Mutating a helical minibinder against a DUF1579 protein

Target, a DUF1579 domain-containing protein from Alphaproteobacteria (possibly one domain of it): MEAQTEREQSPEEGWLRRLVGEWNVEAPAPDGEGTIKGRETARLFGSWVLLEGSSQMPDGSVHASLMTLGFDPARGRVVGNWVGSMMSHLWVYEGGLDAAGTTLTLDTSGPAMDGSGASADYQDVITFEGEDTRILTSRQRQPDGAWRDLFCVRYSREG

Starting binder, 87 residues: SKLSEEERQRLREELFMLWLQLYYFNQMKKELKEELEEVEDSPPDKGMSPEEREEKIEELKREIEKYEAKIEIVKEEIKEVREELKQ

Here is the predicted structure of the unmutated complex.
Amino acid sequence: MEAQTEREQSPEEGWLRRLVGEWNVEAPAPDGEGTIKGRETARLFGSWVLLEGSSQMPDGSVHASLMTLGFDPARGRVVGNWVGSMMSHLWVYEGGLDAAGTTLTLDTSGPAMDGSGASADYQDVITFEGEDTRILTSRQRQPDGAWRDLFCVRYSREG
Amino acid sequence: SKLSEEERQRLREELFMLWLQLYYFNQMKKELKEELEEVEDSPPDKGMSPEEREEKIEELKREIEKYEAKIEIVKEEIKEVREELKQ
Repeated sequence: MEAQTEREQSPEEGWLRRLVGEWNVEAPAPDGEGTIKGRETARLFGSWVLLEGSSQMPDGSVHASLMTLGFDPARGRVVGNWVGSMMSHLWVYEGGLDAAGTTLTLDTSGPAMDGSGASADYQDVITFEGEDTRILTSRQRQPDGAWRDLFCVRYSREG
Repeated sequence: SKLSEEERQRLREELFMLWLQLYYFNQMKKELKEELEEVEDSPPDKGMSPEEREEKIEELKREIEKYEAKIEIVKEEIKEVREELKQ
């Protein structure tokens, strides 16, 4: 039977594979004094990308994280999750690429950052700046429906 | 030490949430300061009467003070949690 065609890689799968590698991580410290520095290793696990990170916080503690991302062809969406060693909330992602195929937007929800104890909607927005730099902007949905950027993380590929 | 690992983990989570609150409140303050600067630097008749402009400036200053107070409260809470983690 010669009729079977291999499934072509989706644009989302191609975009996700660009995450593979070793990354230096930088973000502004929450109090505005200094920079949080860390590392991230991303590798393939079948069709998934597994991203394992660690960052040293200003008090010297180490925050570790695991992120899993993949493309669900039945839904046409990028799906995944994030967990951190310093919290018990499972952040569940669903998202997609913009029309240009350059920016991945991941929707999720979790504890509001205003201290109220309520839940809030968030987006993690990831954009490559060439092959060796990417920016993650985390933003929170406001009551009027607009998005407010909260912080930004810079990833620089290691050699 | 004096704290169980389970208790330490809860304090670490509390500390992380407090750091996230600090990001949030600092971003709110930053946006308000940018808006205040924009209003203060505008020509006097840019869509506002002099009285409306002065009221807007006062409102923005009050909002900035609100978030400055929230930030100081969070910073004190962070200090307290960090002291507990040293136990």

The binder's first helix lies across a site made of strands and loops. On the target, Met57, His63, Met86 and Met87 meet the early part of the helix, Pro30 and Met113 flank its middle, and a strand running from Arg148 to Phe151 meets the later turns.

All structures and outcomes here are computed, with nothing measured at the bench. Each round mutates the template, the best binder so far, and is compared with it.

Round 1. F16A, Y24I and Q27N together weaken the modelled interaction. Binder Phe16 spans the target's His63, Met86 and Met87, whereas alanine reaches only Met86. Ile24 keeps target Met113 but loses Asp114 and Leu150, and Asn27 trades packing for a hydrogen bond to the target's Asp149 backbone. Lost nonpolar contact is a plausible cause.

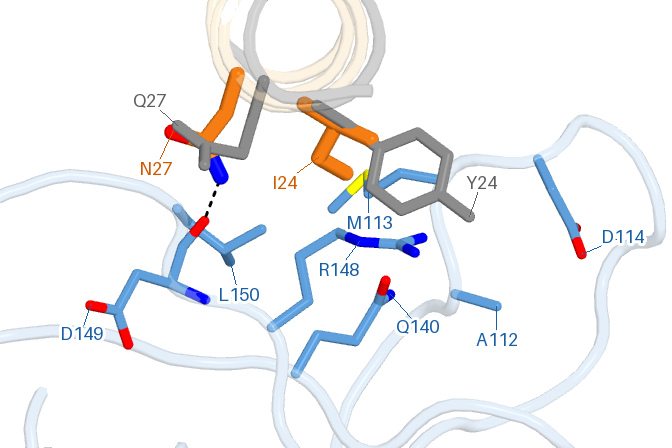
Y24I and Q27N near target Met113, Asp149 and Leu150, with old side chains gray, new ones orange and target residues blue. The close-ups each come from a single predicted structure, whose polar contacts are dashed; only those that persist from model to model count as bonds in the text.

Round 2. With L22A, F25V and E31P, the binder comes out behind in the prediction. Ala22 only grazes the target's Pro30, and Val25 loses target Asp114. Proline at binder position 31 gives up the salt bridge to target Arg148 and may also distort the helix.

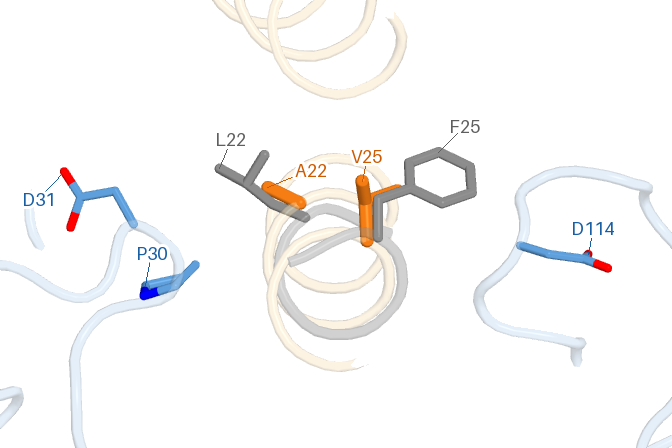
L22A and F25V beside target Pro30, Asp31 and Asp114.

Round 3. M28A and E54A make the modelled interaction stronger, and both enter the template. Binder Ala28 still touches target Arg148, while position 54, on the second helix, has no lasting target contact either way. Binder Tyr24 gains contact with the target's Gln140 and hydrogen bonds to Gln142 and Arg148. Removing the methionine may give it room, though the mutations are not tested separately.

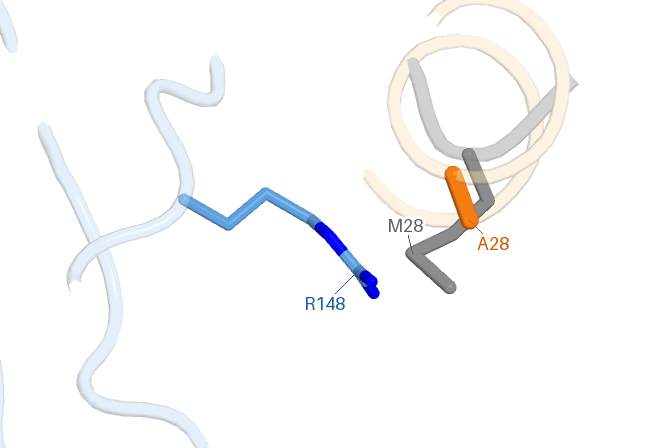
M28A next to target Arg148.

Round 4. L20I with A28Q falls far behind in the prediction. Binder Ile20 meets target Met113 as leucine does, and Gln28 adds a hydrogen bond to target Arg148, although binder Gln27 loses that arginine. These contacts hardly explain so large a drop. Isoleucine branches next to the backbone and may fit this helical position less well.

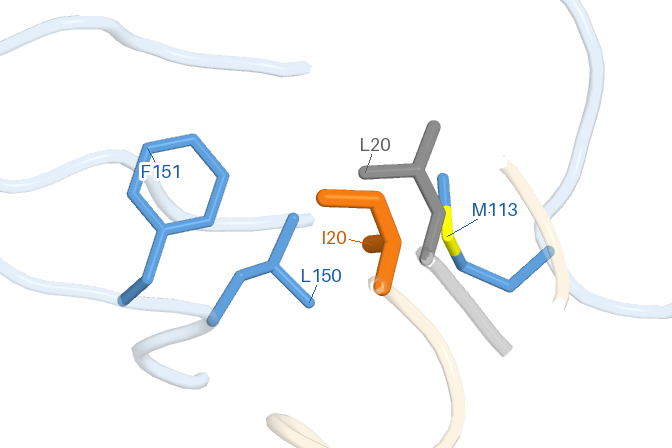
L20I among target Met113, Leu150 and Phe151.

Round 5. L22A and Q27Y leave the modelled interaction weaker. Shortening binder Leu22 keeps the target's Pro30 but loses Asp31, and Tyr27 keeps target Asp149 but loses Arg148. Both positions reach less of the target, which may outweigh the hydrogen bonds binder Glu13 gains at target Met86 and Ser88.

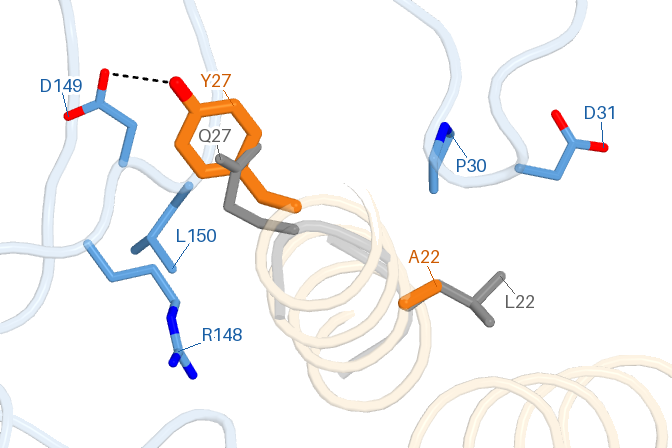
Q27Y and L22A with target Pro30, Asp31, Arg148 and Asp149.

Round 6. The prediction puts R12E plus L20V behind the template. Binder position 12 only brushes target Met86 before and after, and Val20 still lies against target Met113, so the contacts give no clear reason. Like isoleucine, valine is beta-branched and less suited to a helix than leucine.

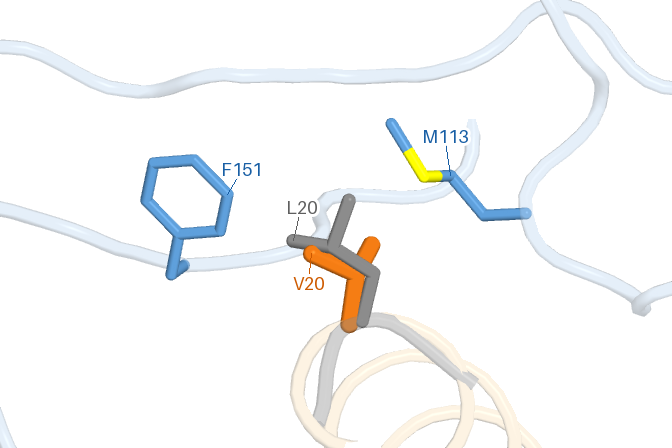
L20V near target Met113 and Phe151.

Round 7. R12D, E13V and L20I make the modelled interaction much weaker. Binder Asp12 remains marginal, Val13 largely withdraws from the target's Met86 and Met87, and binder Gln9 loses its hydrogen bond to the target's Ser85 backbone. Ile20 adds target Phe151, yet this is another setback involving a beta-branched residue there.

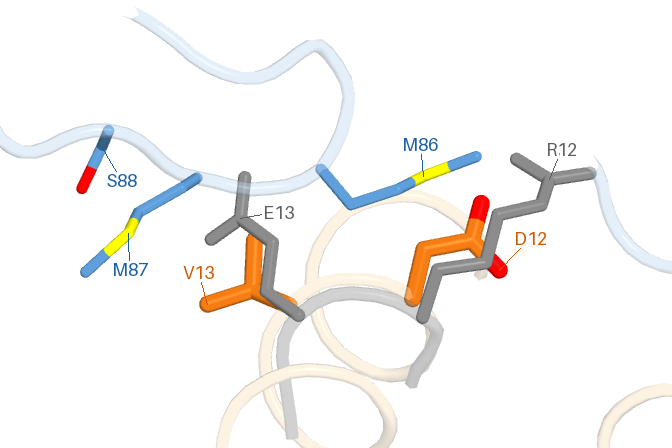
E13V and R12D by target Met86, Met87 and Ser88.

Round 8. W19Y, Q21Y and Q27A come out ahead in the prediction, and all three join the template. Binder Tyr19 keeps tryptophan's contacts with target Pro30, Met57 and Pro58. Tyr21 rests on the target's Met113 and Gly115, which glutamine only skims, and Ala27 exchanges target Asp149 for Leu150 while keeping Arg148. Binder Phe16 also reaches target Met57. Closer nonpolar packing is a likely reason, but no single mutation can be credited.

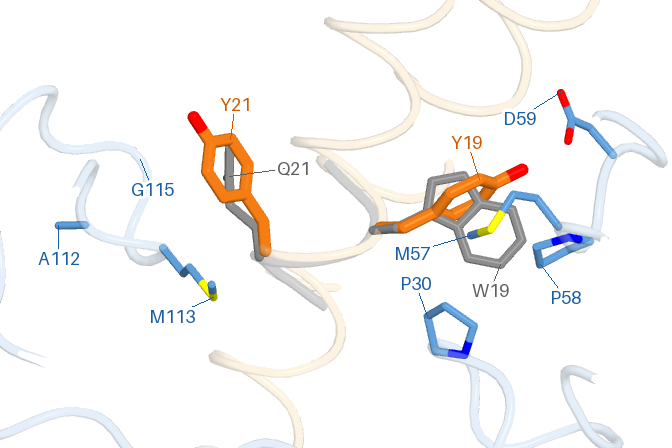
W19Y and Q21Y with target Pro30, Met57, Pro58, Met113 and Gly115.

Round 9. R12E, E31D and E40K leave the modelled interaction about the same, so the template stays. The binder's Asp31 keeps the salt bridge to target Arg148 with less packing, Glu12 loosens from target Met86, and position 40 stays off the interface. That R12E is tolerated here points toward L20V as the cost in round 6.

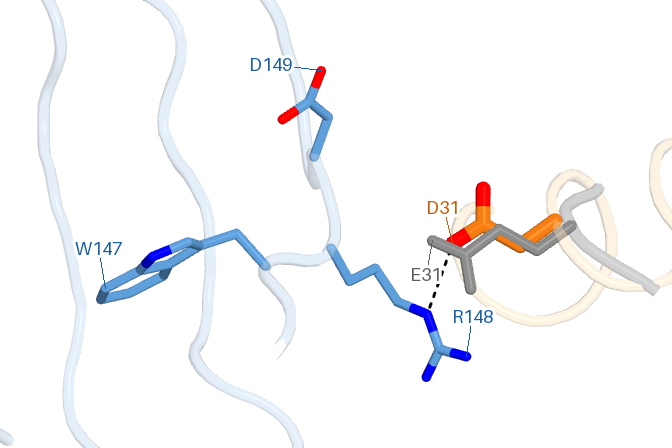
E31D beside target Trp147, Arg148 and Asp149.

Round 10. S4T and E31D finish level with the template in the prediction. Binder position 4 is in a loop with no regular target contact. The shorter acid at binder position 31 again pairs with target Arg148, suggesting that either length serves.

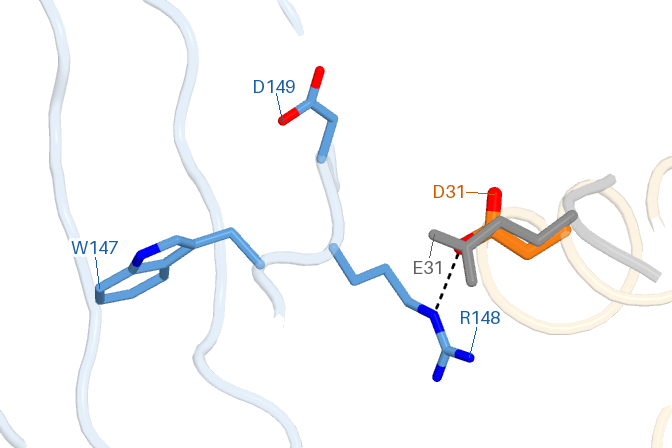
E31D with target Arg148 and its neighbours Trp147 and Asp149.

Round 11. Y24V and A28V make no clear difference to the modelled interaction. Binder Val24 loses tyrosine's hydrogen bonds to target Gln142 and Arg148 but keeps Met113 and Leu150, while Val28 settles against that arginine. The nonpolar contacts may be what matters most at position 24, or Val28 may compensate.

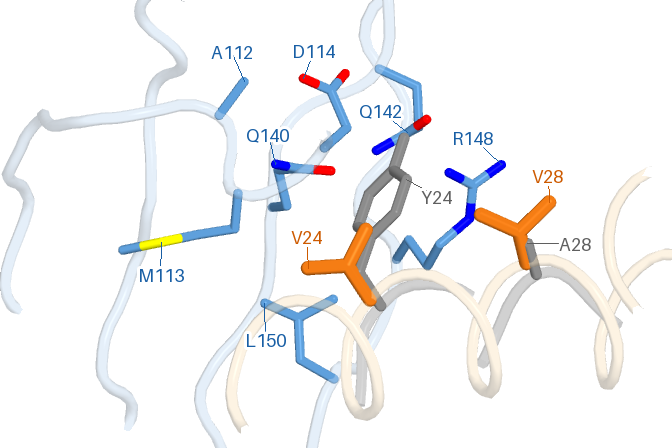
Y24V and A28V among target Met113, Gln142, Arg148 and Leu150.

Round 12. E13W, F16D and E31L put the binder far behind in the prediction. It can no longer be placed reliably, so the new contacts are unknown. In the template, binder Phe16 sits among the target's Met57, His63, Met86 and Met87, where burying a charge would probably be costly. Trp13 also adds bulk, and Leu31 cannot form a salt bridge.

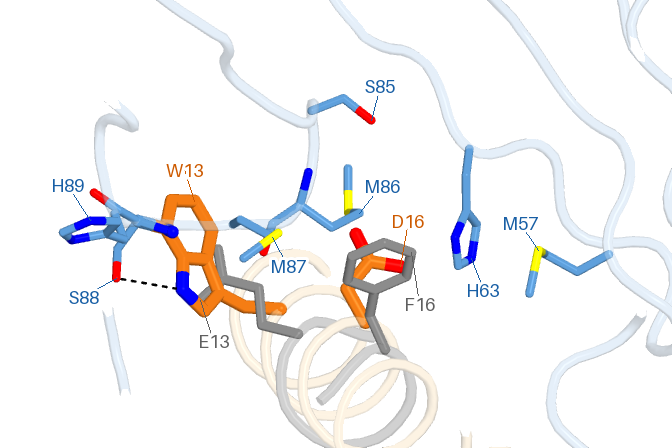
F16D and E13W with target Met57, His63, Met86 and Met87.

Round 13. With A28Q and K75N, the modelled interaction is essentially unchanged. Binder Gln28 hydrogen-bonds to target Gln142 and Arg148, apparently taking over from binder Tyr24, and binder Glu31 loses its salt bridge. Asn75 drops a faint contact with the target's Asp31. Since A28Q is tolerated here, L20I is the likelier cause of the drop in round 4.

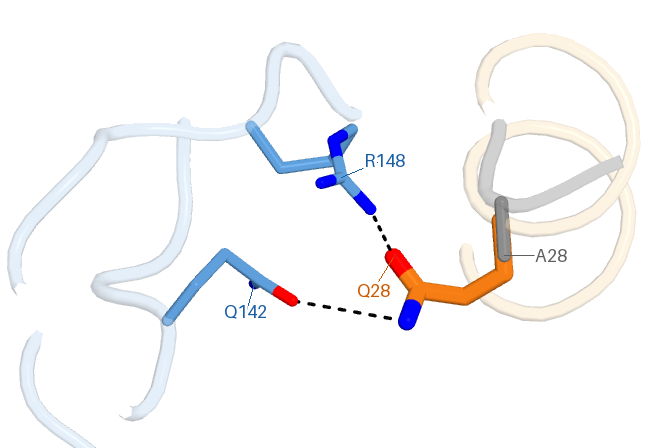
A28Q near target Gln142 and Arg148.

Round 14. The modelled interaction gets much weaker with R12W, L22W and E31F. Binder Trp12 adds target Ser61, and Trp22 keeps the target's Pro30 and Asp31, but Phe31 scarcely reaches target Arg148. Binder Phe16, Tyr21 and Tyr24 each lose a contact, so the new bulk may shift the helix in addition to removing the salt bridge.

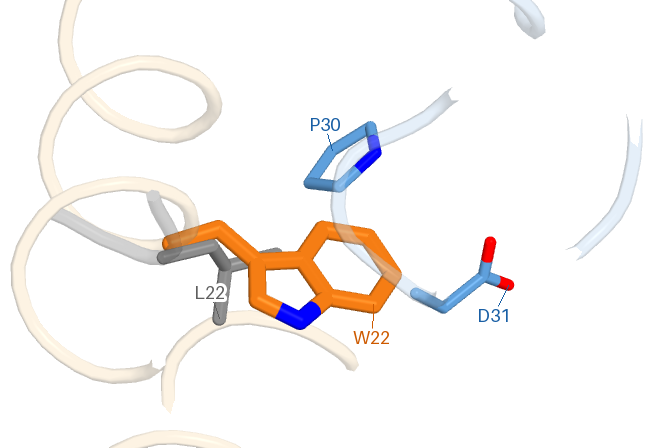
L22W against target Pro30 and Asp31.

Round 15. E14K and Y21N neither gain nor lose appreciably in the prediction. Binder position 14 stays clear of the target. Asn21 replaces ring packing on target Met113 and Gly115 with a hydrogen bond to the Met113 backbone, which seems an even trade.

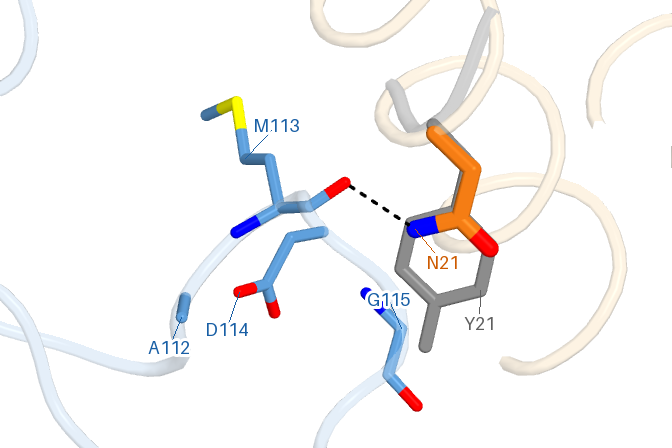
Y21N along the target loop from Ala112 to Gly115.

Round 16. Y23L, Y24Q and E31Q come out behind in the prediction. Binder Leu23 keeps target Pro30 and Phe151 but lacks the hydroxyl to bond with the target's Pro28 backbone. Gln24 hydrogen-bonds to target Ala112 and Gln140 but loses Leu150, and Gln31 meets target Arg148 with a neutral hydrogen bond. The new bonds apparently do not make up for the losses.

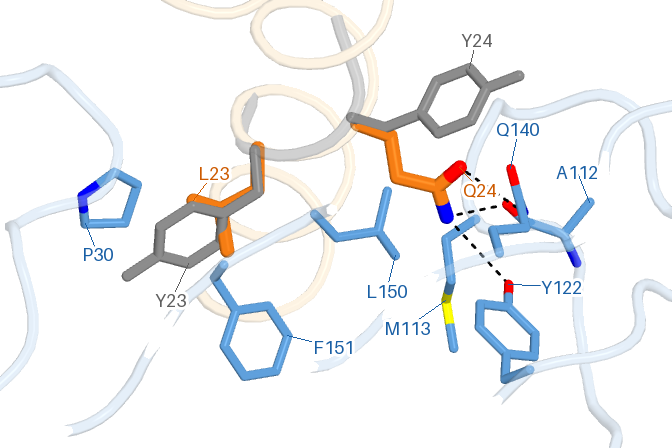
Y24Q and Y23L among target Pro30, Ala112, Met113, Gln140, Leu150 and Phe151.

Round 17. A28H and E31W weaken the modelled interaction. Binder His28 only grazes target Gln140 and Gln142. Trp31 spreads over target Arg148, Asp149 and Leu150 and bonds to the Asp149 backbone, but the salt bridge goes, as do hydrogen bonds from binder Gln9 and Tyr24. Broader coverage here may come at the expense of fit elsewhere.

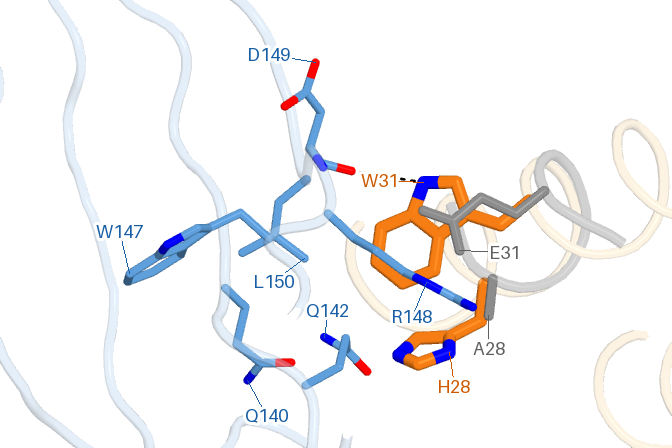
E31W and A28H with target Gln140, Gln142, Arg148, Asp149 and Leu150.

Round 18. E14K, E31D and E38R leave the prediction about where it was, and none is kept. Both charge reversals lie outside the interface, and the binder's Asp31 preserves the salt bridge to target Arg148.

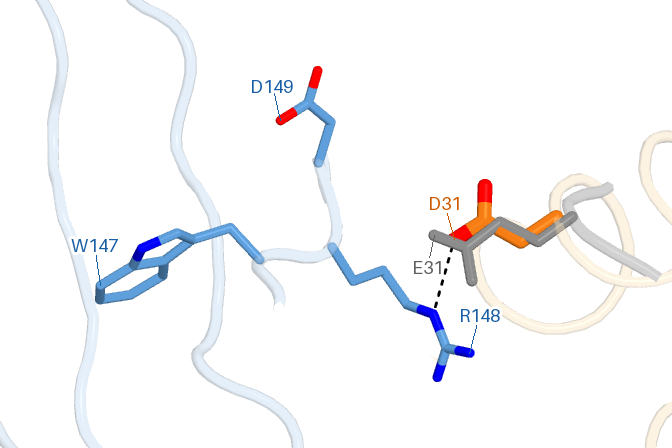
E31D alongside the target strand from Trp147 to Asp149.

The best design is the template from round 8, carrying W19Y, Q21Y, Q27A, M28A and E54A. Its modelled interaction is stronger than the starting binder's, and its interface is predicted with confidence.

Final binder: SKLSEEERQRLREELFMLYLYLYYFNAAKKELKEELEEVEDSPPDKGMSPEERAEKIEELKREIEKYEAKIEIVKEEIKEVREELKQ

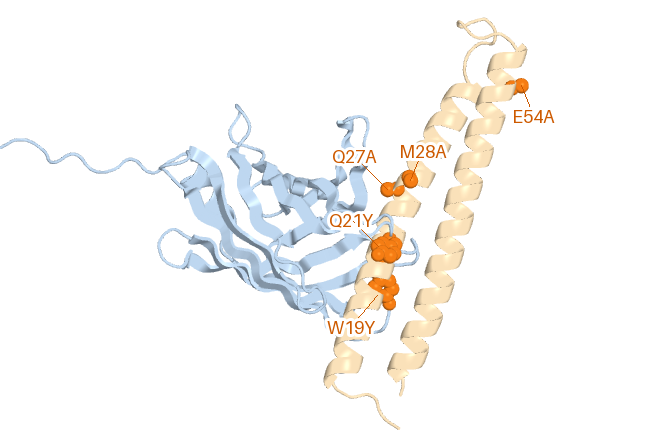
The whole final complex, with the target pale blue, the binder pale orange and side chains that differ from the start as orange spheres.

For this target, the predictions favor a helix with a well-fitted nonpolar face, though each preference is inferred from combined mutations. They favor binder Phe16 in the target's methionine-rich patch, Leu20 against target Met113, and Leu22 beside target Pro30. An aromatic ring at binder position 19 covers target Pro30 and Met57, while Tyr23 combines packing with a hydrogen bond to the target backbone. Binder position 24 does best when it reaches both target Met113 and Leu150, as tyrosine and valine do.

Near target Arg148, the predictions favor alanine at binder position 27 and an acid at 31, either glutamate or aspartate, although the salt bridge itself can be lost without a clear penalty. Binder position 28 accepts alanine, valine or glutamine, and 21 accepts tyrosine or asparagine. Charge changes away from the interface matter little. The changes to avoid, on these predictions, are a small or charged residue at 16, beta-branching at 20, alanine or tryptophan at 22, and an uncharged residue at 31.